User: The target is a DUF4325 domain-containing protein from Acinetobacter. Where does my starting antibody Fv sit on it?

Target: MMEDYMLIDVAENFSDSPSGRYSSDGKYSGENFLNLWLLPNISKYKKIILDFSGVLGYGSSFLEEAFGGLVRKTNMSKDEFTSKIEIRSSNDPFLISEINQYVDEELKRNKC

Starting Fv: VH: EVTLKESGPALVKPTQTLTLTCTFSGFSLSDVIFIVGWIRQPPGKALEWLANIGVLDDKHYNPSLKNRLTISKDTSKNQVVLTMTNMDPVDTATYYCARSYARAFDVWGQGTMVTVSS VL: DIQMTQSPSSLSASVGDRVTITCLASEDINKYLAWYQQKPGKAPKLLIYAADKLQSGVPSRFSGSGSGTDYTLTISSLQPEDFATYYCQQKKGKPATFGGGTKVEIK

Here is the predicted structure of the unmutated complex.
Amino acid sequence: MMEDYMLIDVAENFSDSPSGRYSSDGKYSGENFLNLWLLPNISKYKKIILDFSGVLGYGSSFLEEAFGGLVRKTNMSKDEFTSKIEIRSSNDPFLISEINQYVDEELKRNKC
Amino acid sequence: EVTLKESGPALVKPTQTLTLTCTFSGFSLSDVIFIVGWIRQPPGKALEWLANIGVLDDKHYNPSLKNRLTISKDTSKNQVVLTMTNMDPVDTATYYCARSYARAFDVWGQGTMVTVSS
Amino acid sequence: DIQMTQSPSSLSASVGDRVTITCLASEDINKYLAWYQQKPGKAPKLLIYAADKLQSGVPSRFSGSGSGTDYTLTISSLQPEDFATYYCQQKKGKPATFGGGTKVEIK
Repeated sequence: MMEDYMLIDVAENFSDSPSGRYSSDGKYSGENFLNLWLLPNISKYKKIILDFSGVLGYGSSFLEEAFGGLVRKTNMSKDEFTSKIEIRSSNDPFLISEINQYVDEELKRNKC
Repeated sequence: EVTLKESGPALVKPTQTLTLTCTFSGFSLSDVIFIVGWIRQPPGKALEWLANIGVLDDKHYNPSLKNRLTISKDTSKNQVVLTMTNMDPVDTATYYCARSYARAFDVWGQGTMVTVSS
Repeated sequence: DIQMTQSPSSLSASVGDRVTITCLASEDINKYLAWYQQKPGKAPKLLIYAADKLQSGVPSRFSGSGSGTDYTLTISSLQPEDFATYYCQQKKGKPATFGGGTKVEIK
């Protein structure tokens, strides 16, 4: 039976300062987060809750590769992304909007 | 169903190195939401955290013991190994391995009692 | 390291009593706190995670509360199987640290 939710504590389980785009940039890169954390779990759970509250800093390349990359690799719709991914951040009001920007930009590329 | 089981010697002489193995099933260390840790408890005393290891080989040690501790994993065997050097009678304790999820140890092994004496 | 001061160290209570146990963290731990029950000869069992969330399979008479530095475990009506030692644990900081424990004994 598919579980309803998985909570991923980004700071605890991955890094409190994720950065870099590709695996060659380091182990806390967007590509590693996508391939090791998002893709293996997206089909196992109805929703993935990503808690960034403990994260001290992150790079824009990390976010674009992780979340733009998710859409790029899965071809999921915006509705599927919104139903599958919940972003939590108590300390960064701009994080969610930045992630949505990268997802929306990738979706526009797929439609053209 | 998730299980963890500790294995290792029940008796260790002072100055020897202790090696403990945690064998687990029902999850994989490639499941990046899970961290495996070691906790000990001397007879009649409180719990003491020793070390954690995650999927990216991120290792964390109790600072009071870090010169004596090494944690490693073998994903092909579903095993985590703790090594503790220069054992002393004060290190006599039950040693547990446990899985961490959502910042709590949600599944524990049964524990293994390690006695350090001549 | 974040120190956890647990009180009382022991208490005696009767079946049916309301029991409260407190943990004081040396700094704000942002509800990254768990409570465990341990019976003699057994491994700890997770009761509460994230300060106030009940672990699956744990009776509803157990509850957690608190924020910042002050946290409380409450047993609303003590049962015979609840005589055990209870530990709090924080995981905001590295390393994780446990309280000294509270032994709940039959009166």

Advisor: It covers a site of helices, strands and loops, mixing hydrophobic residues (Met6, Ile8, Phe14, Tyr28, Trp37) with charged ones (Asp9, Glu12, Lys27). All structures and outcomes here are predicted, not measured. Numbering is sequential along each chain. Binder residues carry VH or VL; all others are the target's.

User: What does VH Y101R do?

Advisor: It is predicted to weaken binding sharply. In CDR-H3, VH Tyr101 hydrogen-bonds to the Leu7 backbone. With arginine, no reliable binding pose emerges; perhaps a flexible, charged side chain cannot stand in for the ring.

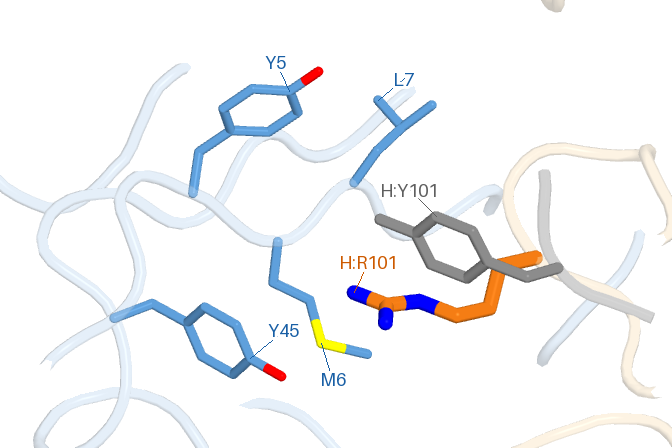
VH Y101R near Met6 and Leu7, with the old side chain gray, the new one orange and target residues blue. In every panel, a dashed line is a polar contact in that particular model; only those that persist from model to model count as bonds in the text.

User: And VH D58N?

Advisor: This design comes out far behind in the prediction. VH Asp58, in CDR-H2, forms a salt bridge with Lys27 and a hydrogen bond with Tyr28. Asparagine is similar in size yet leaves the docking uncertain, suggesting that the charge matters.

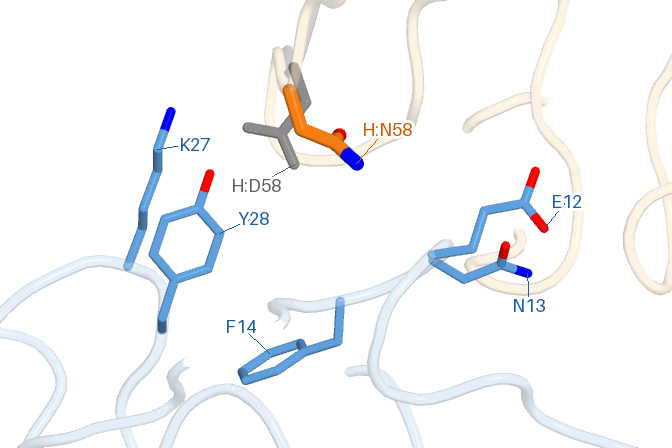
VH D58N beside Phe14, Lys27 and Tyr28.

User: What about VH R103A?

Advisor: It is expected to reduce affinity greatly. VH Arg103 in CDR-H3 pairs with Asp9 and rests against Glu12. Alanine offers this acidic patch neither charge nor reach, which may explain why the Fv finds no convincing placement.

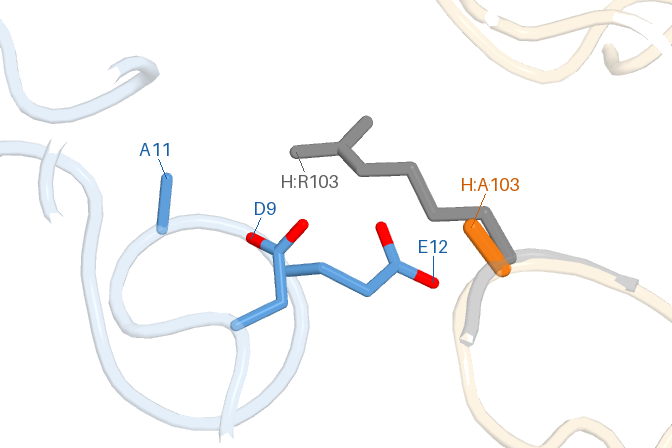
VH R103A laid onto the earlier pose, with Asp9, Ala11 and Glu12.

User: How does VH I33L fare?

Advisor: The modelled interface improves, making this the current lead. In CDR-H1, leucine keeps isoleucine's packing against Met6 and Ile8 but drops the backbone hydrogen bond to Asn13. New hydrogen bonds join the VH Val32 backbone to Trp37 and VL Tyr32 to Asp51, while VL Lys91 stops packing against Glu12. The different branching may let the loop settle better.

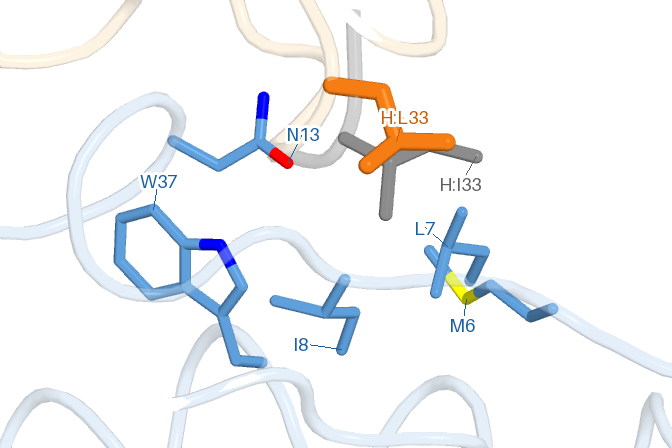
VH I33L beside Met6, Ile8 and Asn13.

User: And VH L33Q at the same position?

Advisor: It is predicted to impair binding severely. Leucine's contact with Met6 and Ile8 gives way to an unreliable pose, probably because a polar amide suits that hydrophobic patch poorly.

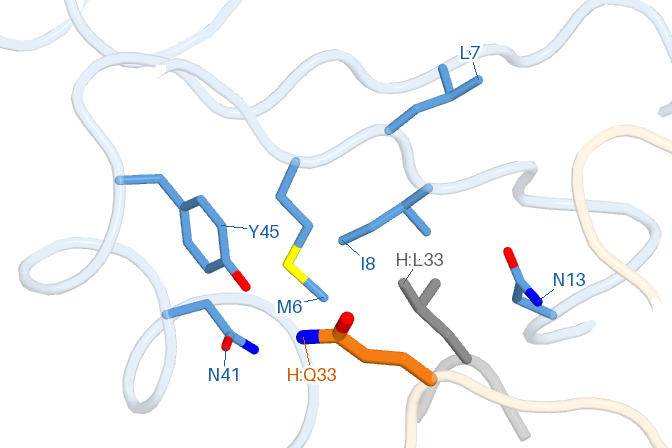
VH L33Q laid onto the earlier pose, near Met6 and Ile8.

User: What happens with VH A102L?

Advisor: It is expected to enhance affinity and joins VH I33L in the current lead. Alanine has no consistent contact, whereas leucine reaches from CDR-H3 to Leu7, plausibly burying more hydrophobic surface. The VH Val32 and VH Leu33 backbones now bond to Asn13, and VH Arg103 pairs with Glu12, although the hydrogen bonds to Trp37 and Asp51 disappear.

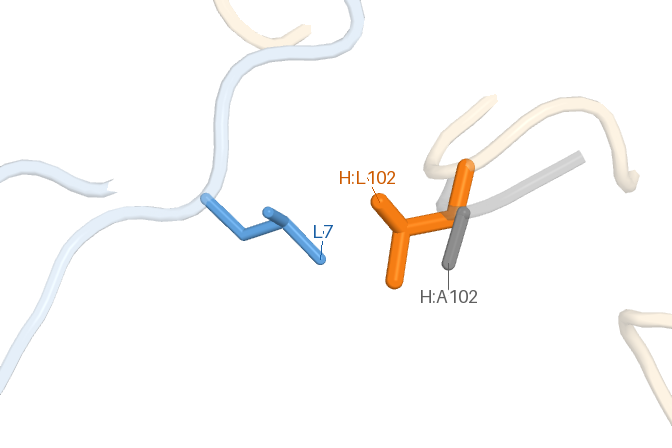
VH A102L next to Leu7.

User: What about VH G54N?

Advisor: Predicted binding is essentially unchanged, so the current lead stays. This CDR-H2 glycine makes no lasting contact, and asparagine only grazes Asn13. VH Asp58 picks up contacts with Lys27 and Tyr28, without net benefit.

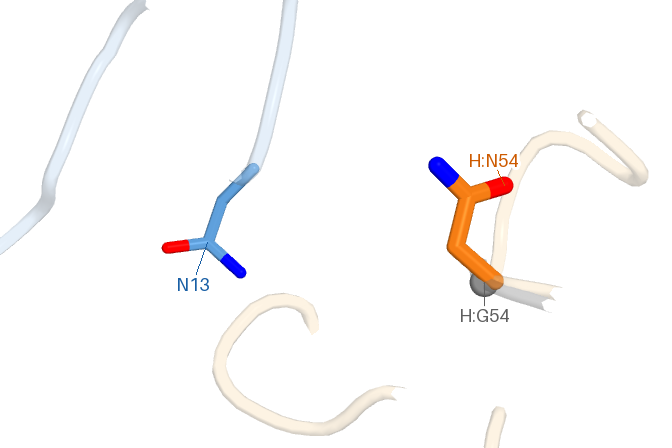
VH G54N next to Asn13.

User: And VH L33G?

Advisor: The modelled interface deteriorates. Glycine keeps the backbone bond to Asn13 but gives up leucine's packing against Met6. VH Phe34 now meets Met6 and VH Tyr101 bonds to Leu7, yet VH Val55 and VH Leu56 lose Trp37. The missing hydrophobic contact probably outweighs the gains.

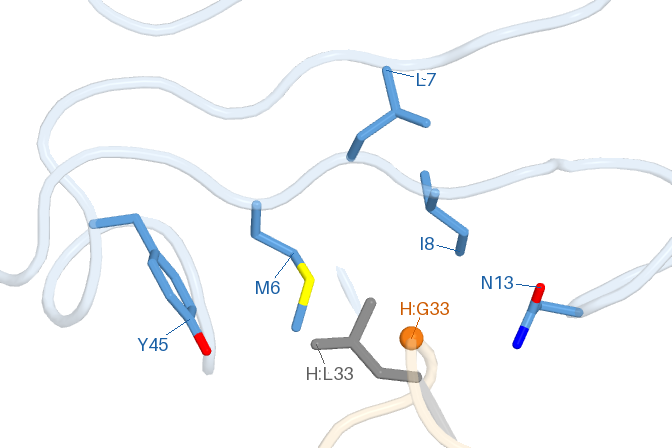
VH L33G with Met6, Ile8 and Asn13.

User: How about VH V32L + VL Y32R?

Advisor: Together they are predicted to weaken binding greatly. VH Leu32, in CDR-H1, still lies against Trp37 but lacks valine's backbone bond to Asn13. In CDR-L1, VL Tyr32 skims Asp9 and Gly54, while arginine skims Ser53. These modest changes hardly explain the drop, and neither mutation can be singled out.

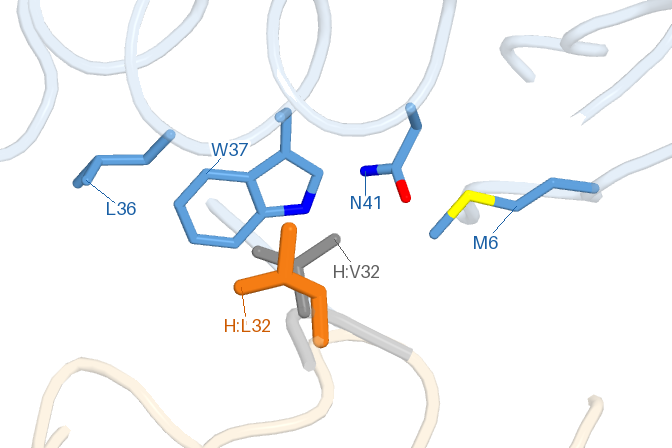
VH V32L near Leu36, Trp37 and Asn41.

User: What does VH F34W do?

Advisor: The design comes out level in the prediction and is not kept. Either ring at this CDR-H1 position only brushes Asn13, so extra bulk seems to add little, even though VH Asp58 again engages Lys27 and Tyr28.

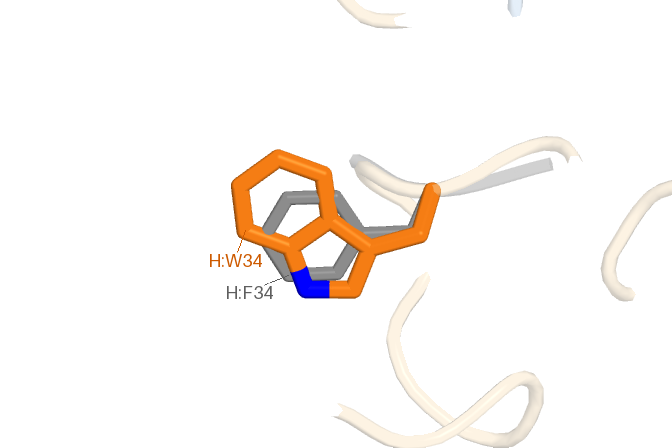
VH F34W, with no target residue close enough to draw.

User: And VH V36G + VH G54N?

Advisor: The pair is predicted to strengthen binding, and both enter the current lead. VH position 36, in CDR-H1, has no steady contact before or after, but VH Asn54 hydrogen-bonds to the Glu12 backbone, which glycine does not. VH Asp58 gains Lys27 and Tyr28, while VH Val32 loses its Asn13 bond and VH Arg103 its Glu12 salt bridge. Since VH G54N alone is neutral, VH V36G appears to contribute, perhaps by letting the asparagine reposition.

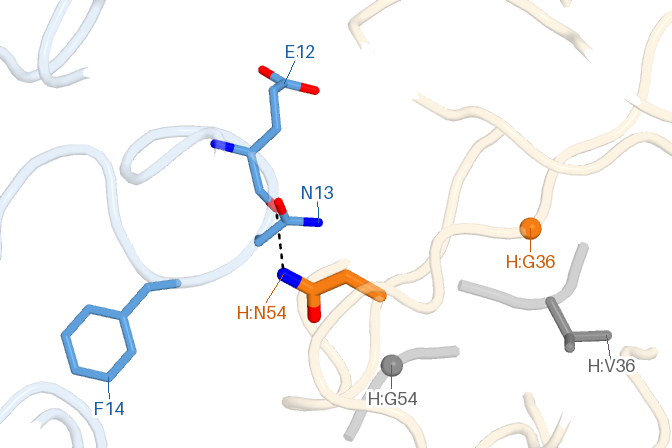
VH V36G + VH G54N with Glu12, Asn13 and Phe14.

User: What about VH L33N?

Advisor: It is expected to reduce affinity. Packing against Met6 and Ile8 is exchanged for a backbone hydrogen bond to Asn13, apparently a poor substitute for covering that patch.

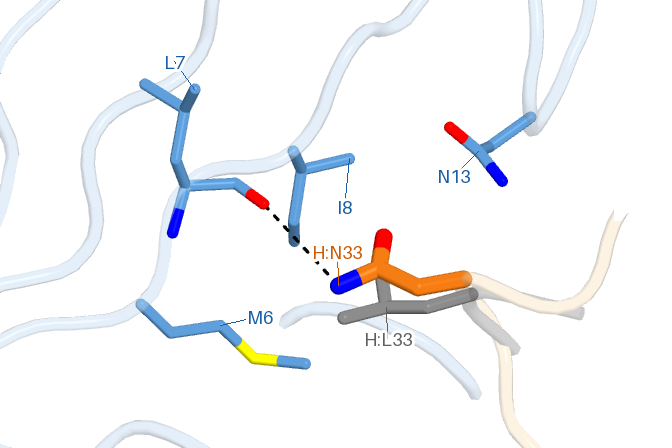
VH L33N near Met6, Ile8 and Asn13.

User: How does VH N54G + VH L56W fare?

Advisor: The modelled interface deteriorates markedly. Glycine forfeits the Glu12 backbone bond. In CDR-H2, tryptophan keeps leucine's contacts with Phe14, Tyr28 and Trp37 and spreads onto Lys27, Asn32 and Leu36, but loses the backbone bond to Lys27. VH Arg103 also trades its Ser53 backbone bond for a Glu12 salt bridge. Broader contact need not mean better fit, though either mutation could be responsible.

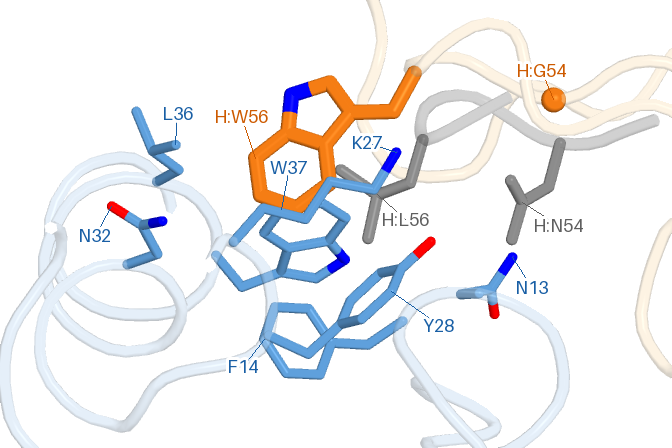
VH N54G + VH L56W among Phe14, Lys27, Tyr28 and Trp37.

User: And VL K91H?

Advisor: Expected affinity stays about the same, and the current lead stands. VL Lys91 in CDR-L3 forms a salt bridge with Glu12, which histidine scarcely reaches, and VH Arg103 loses its Ser53 bond. Both interactions therefore look dispensable here.

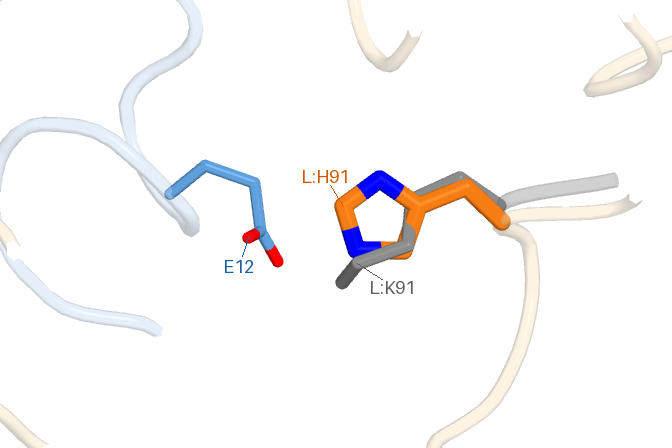
VL K91H beside Glu12.

User: What happens with VH N54H + VL Y32K?

Advisor: This design comes out behind in the prediction. Histidine leans on Asn13 and bonds to its backbone instead of Glu12's. VL Tyr32 lightly touches Asp51 and Ser53, and lysine only Ser53. Despite some new contacts elsewhere, VH Leu33 loses Ile8 and VH Leu56 loses Phe14. That lost packing may be the cost, but it cannot be assigned to one mutation.

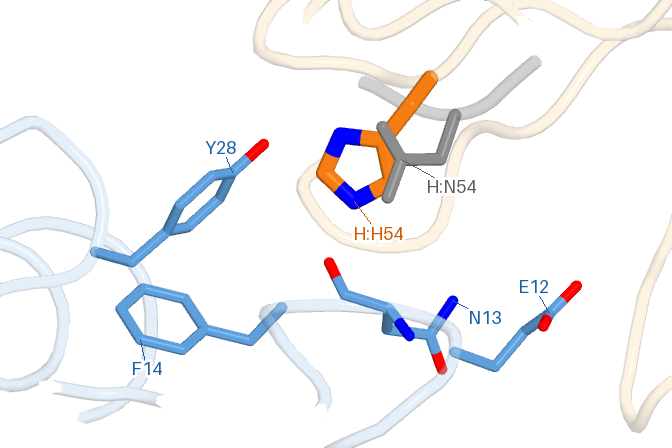
VH N54H with Glu12, Asn13 and Phe14.

User: How about VH L33W + VH V55Q?

Advisor: The combination is predicted to impair binding heavily. Tryptophan keeps Met6 and adds a backbone bond to Asn13, but loses Ile8. In CDR-H2, glutamine gives up valine's contact with Trp37, and the VH Asp58 salt bridge to Lys27 also goes. Disturbing two hydrophobic contacts at once is a plausible cause.

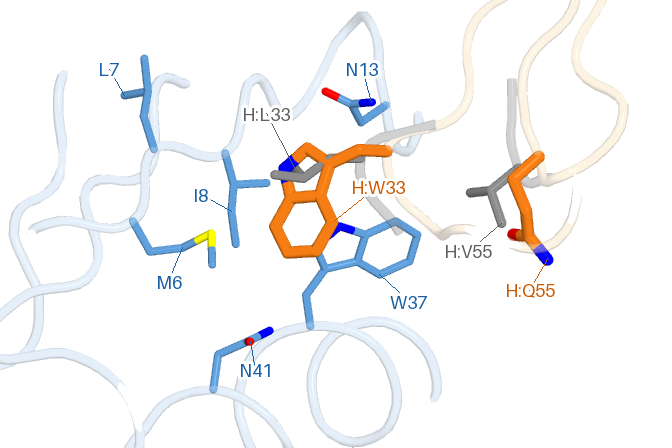
VH L33W + VH V55Q near Met6, Ile8 and Trp37.

User: And VH L56M?

Advisor: Predicted binding holds steady, so leucine stays. Methionine preserves the packing against Phe14, Tyr28 and Trp37 and the backbone bond to Lys27. It also lies against Lys27, while VH Arg103 loses its Ser53 bond. This aromatic patch seems to accept either medium-sized hydrophobic side chain.

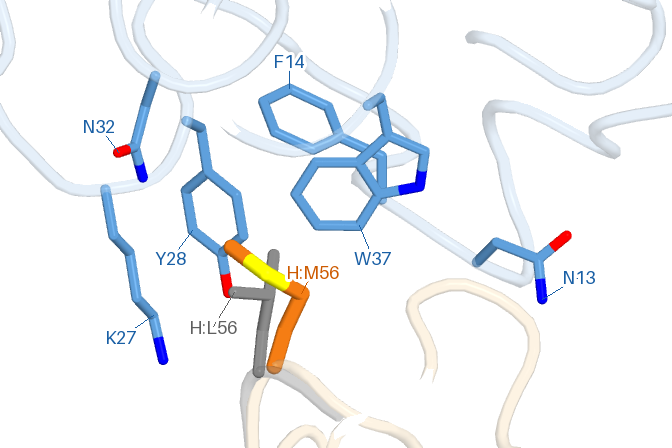
VH L56M among Phe14, Lys27, Tyr28 and Trp37.

User: Which design is best overall?

Advisor: The one carrying VH I33L + V36G + G54N + A102L. It comes out far ahead of the start in the prediction, with a confidently modelled interface.

Final Fv: VH: EVTLKESGPALVKPTQTLTLTCTFSGFSLSDVLFIGGWIRQPPGKALEWLANINVLDDKHYNPSLKNRLTISKDTSKNQVVLTMTNMDPVDTATYYCARSYLRAFDVWGQGTMVTVSS VL: DIQMTQSPSSLSASVGDRVTITCLASEDINKYLAWYQQKPGKAPKLLIYAADKLQSGVPSRFSGSGSGTDYTLTISSLQPEDFATYYCQQKKGKPATFGGGTKVEIK

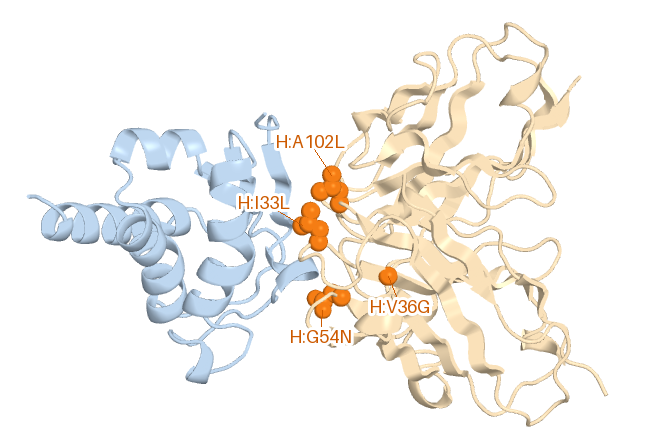
The final complex, with the target pale blue, the binder pale orange and side chains that differ from the start as orange spheres.

User: What does this target want from a binder?

Advisor: The predictions favor moderately sized hydrophobic side chains on two patches. Along the strand, VH Leu33 covers Met6 and Ile8 while VH Leu102 meets Leu7. On the aromatic patch, VH Val32 and VH Val55 rest against Trp37, and leucine or methionine at VH position 56 spans Phe14, Tyr28 and Trp37.

Around these, they favor complementary charges: acidic VH Asp58 for Lys27 and basic VH Arg103 for Asp9. VH Asn54, accompanied by VH Gly36, bonds to the Glu12 backbone. VL Lys91 pairs with Glu12 but tolerates histidine, and VL Lys94 pairs with Asp16, though its importance is untested.

The predictions argue against glycine or polar amides at VH position 33, removing the charge of VH Asp58 or VH Arg103, and replacing VH Tyr101 with arginine. Larger residues at VH positions 32, 33, 54 and 56, and glutamine at VH position 55, also look unfavorable, but that evidence comes only from paired mutations.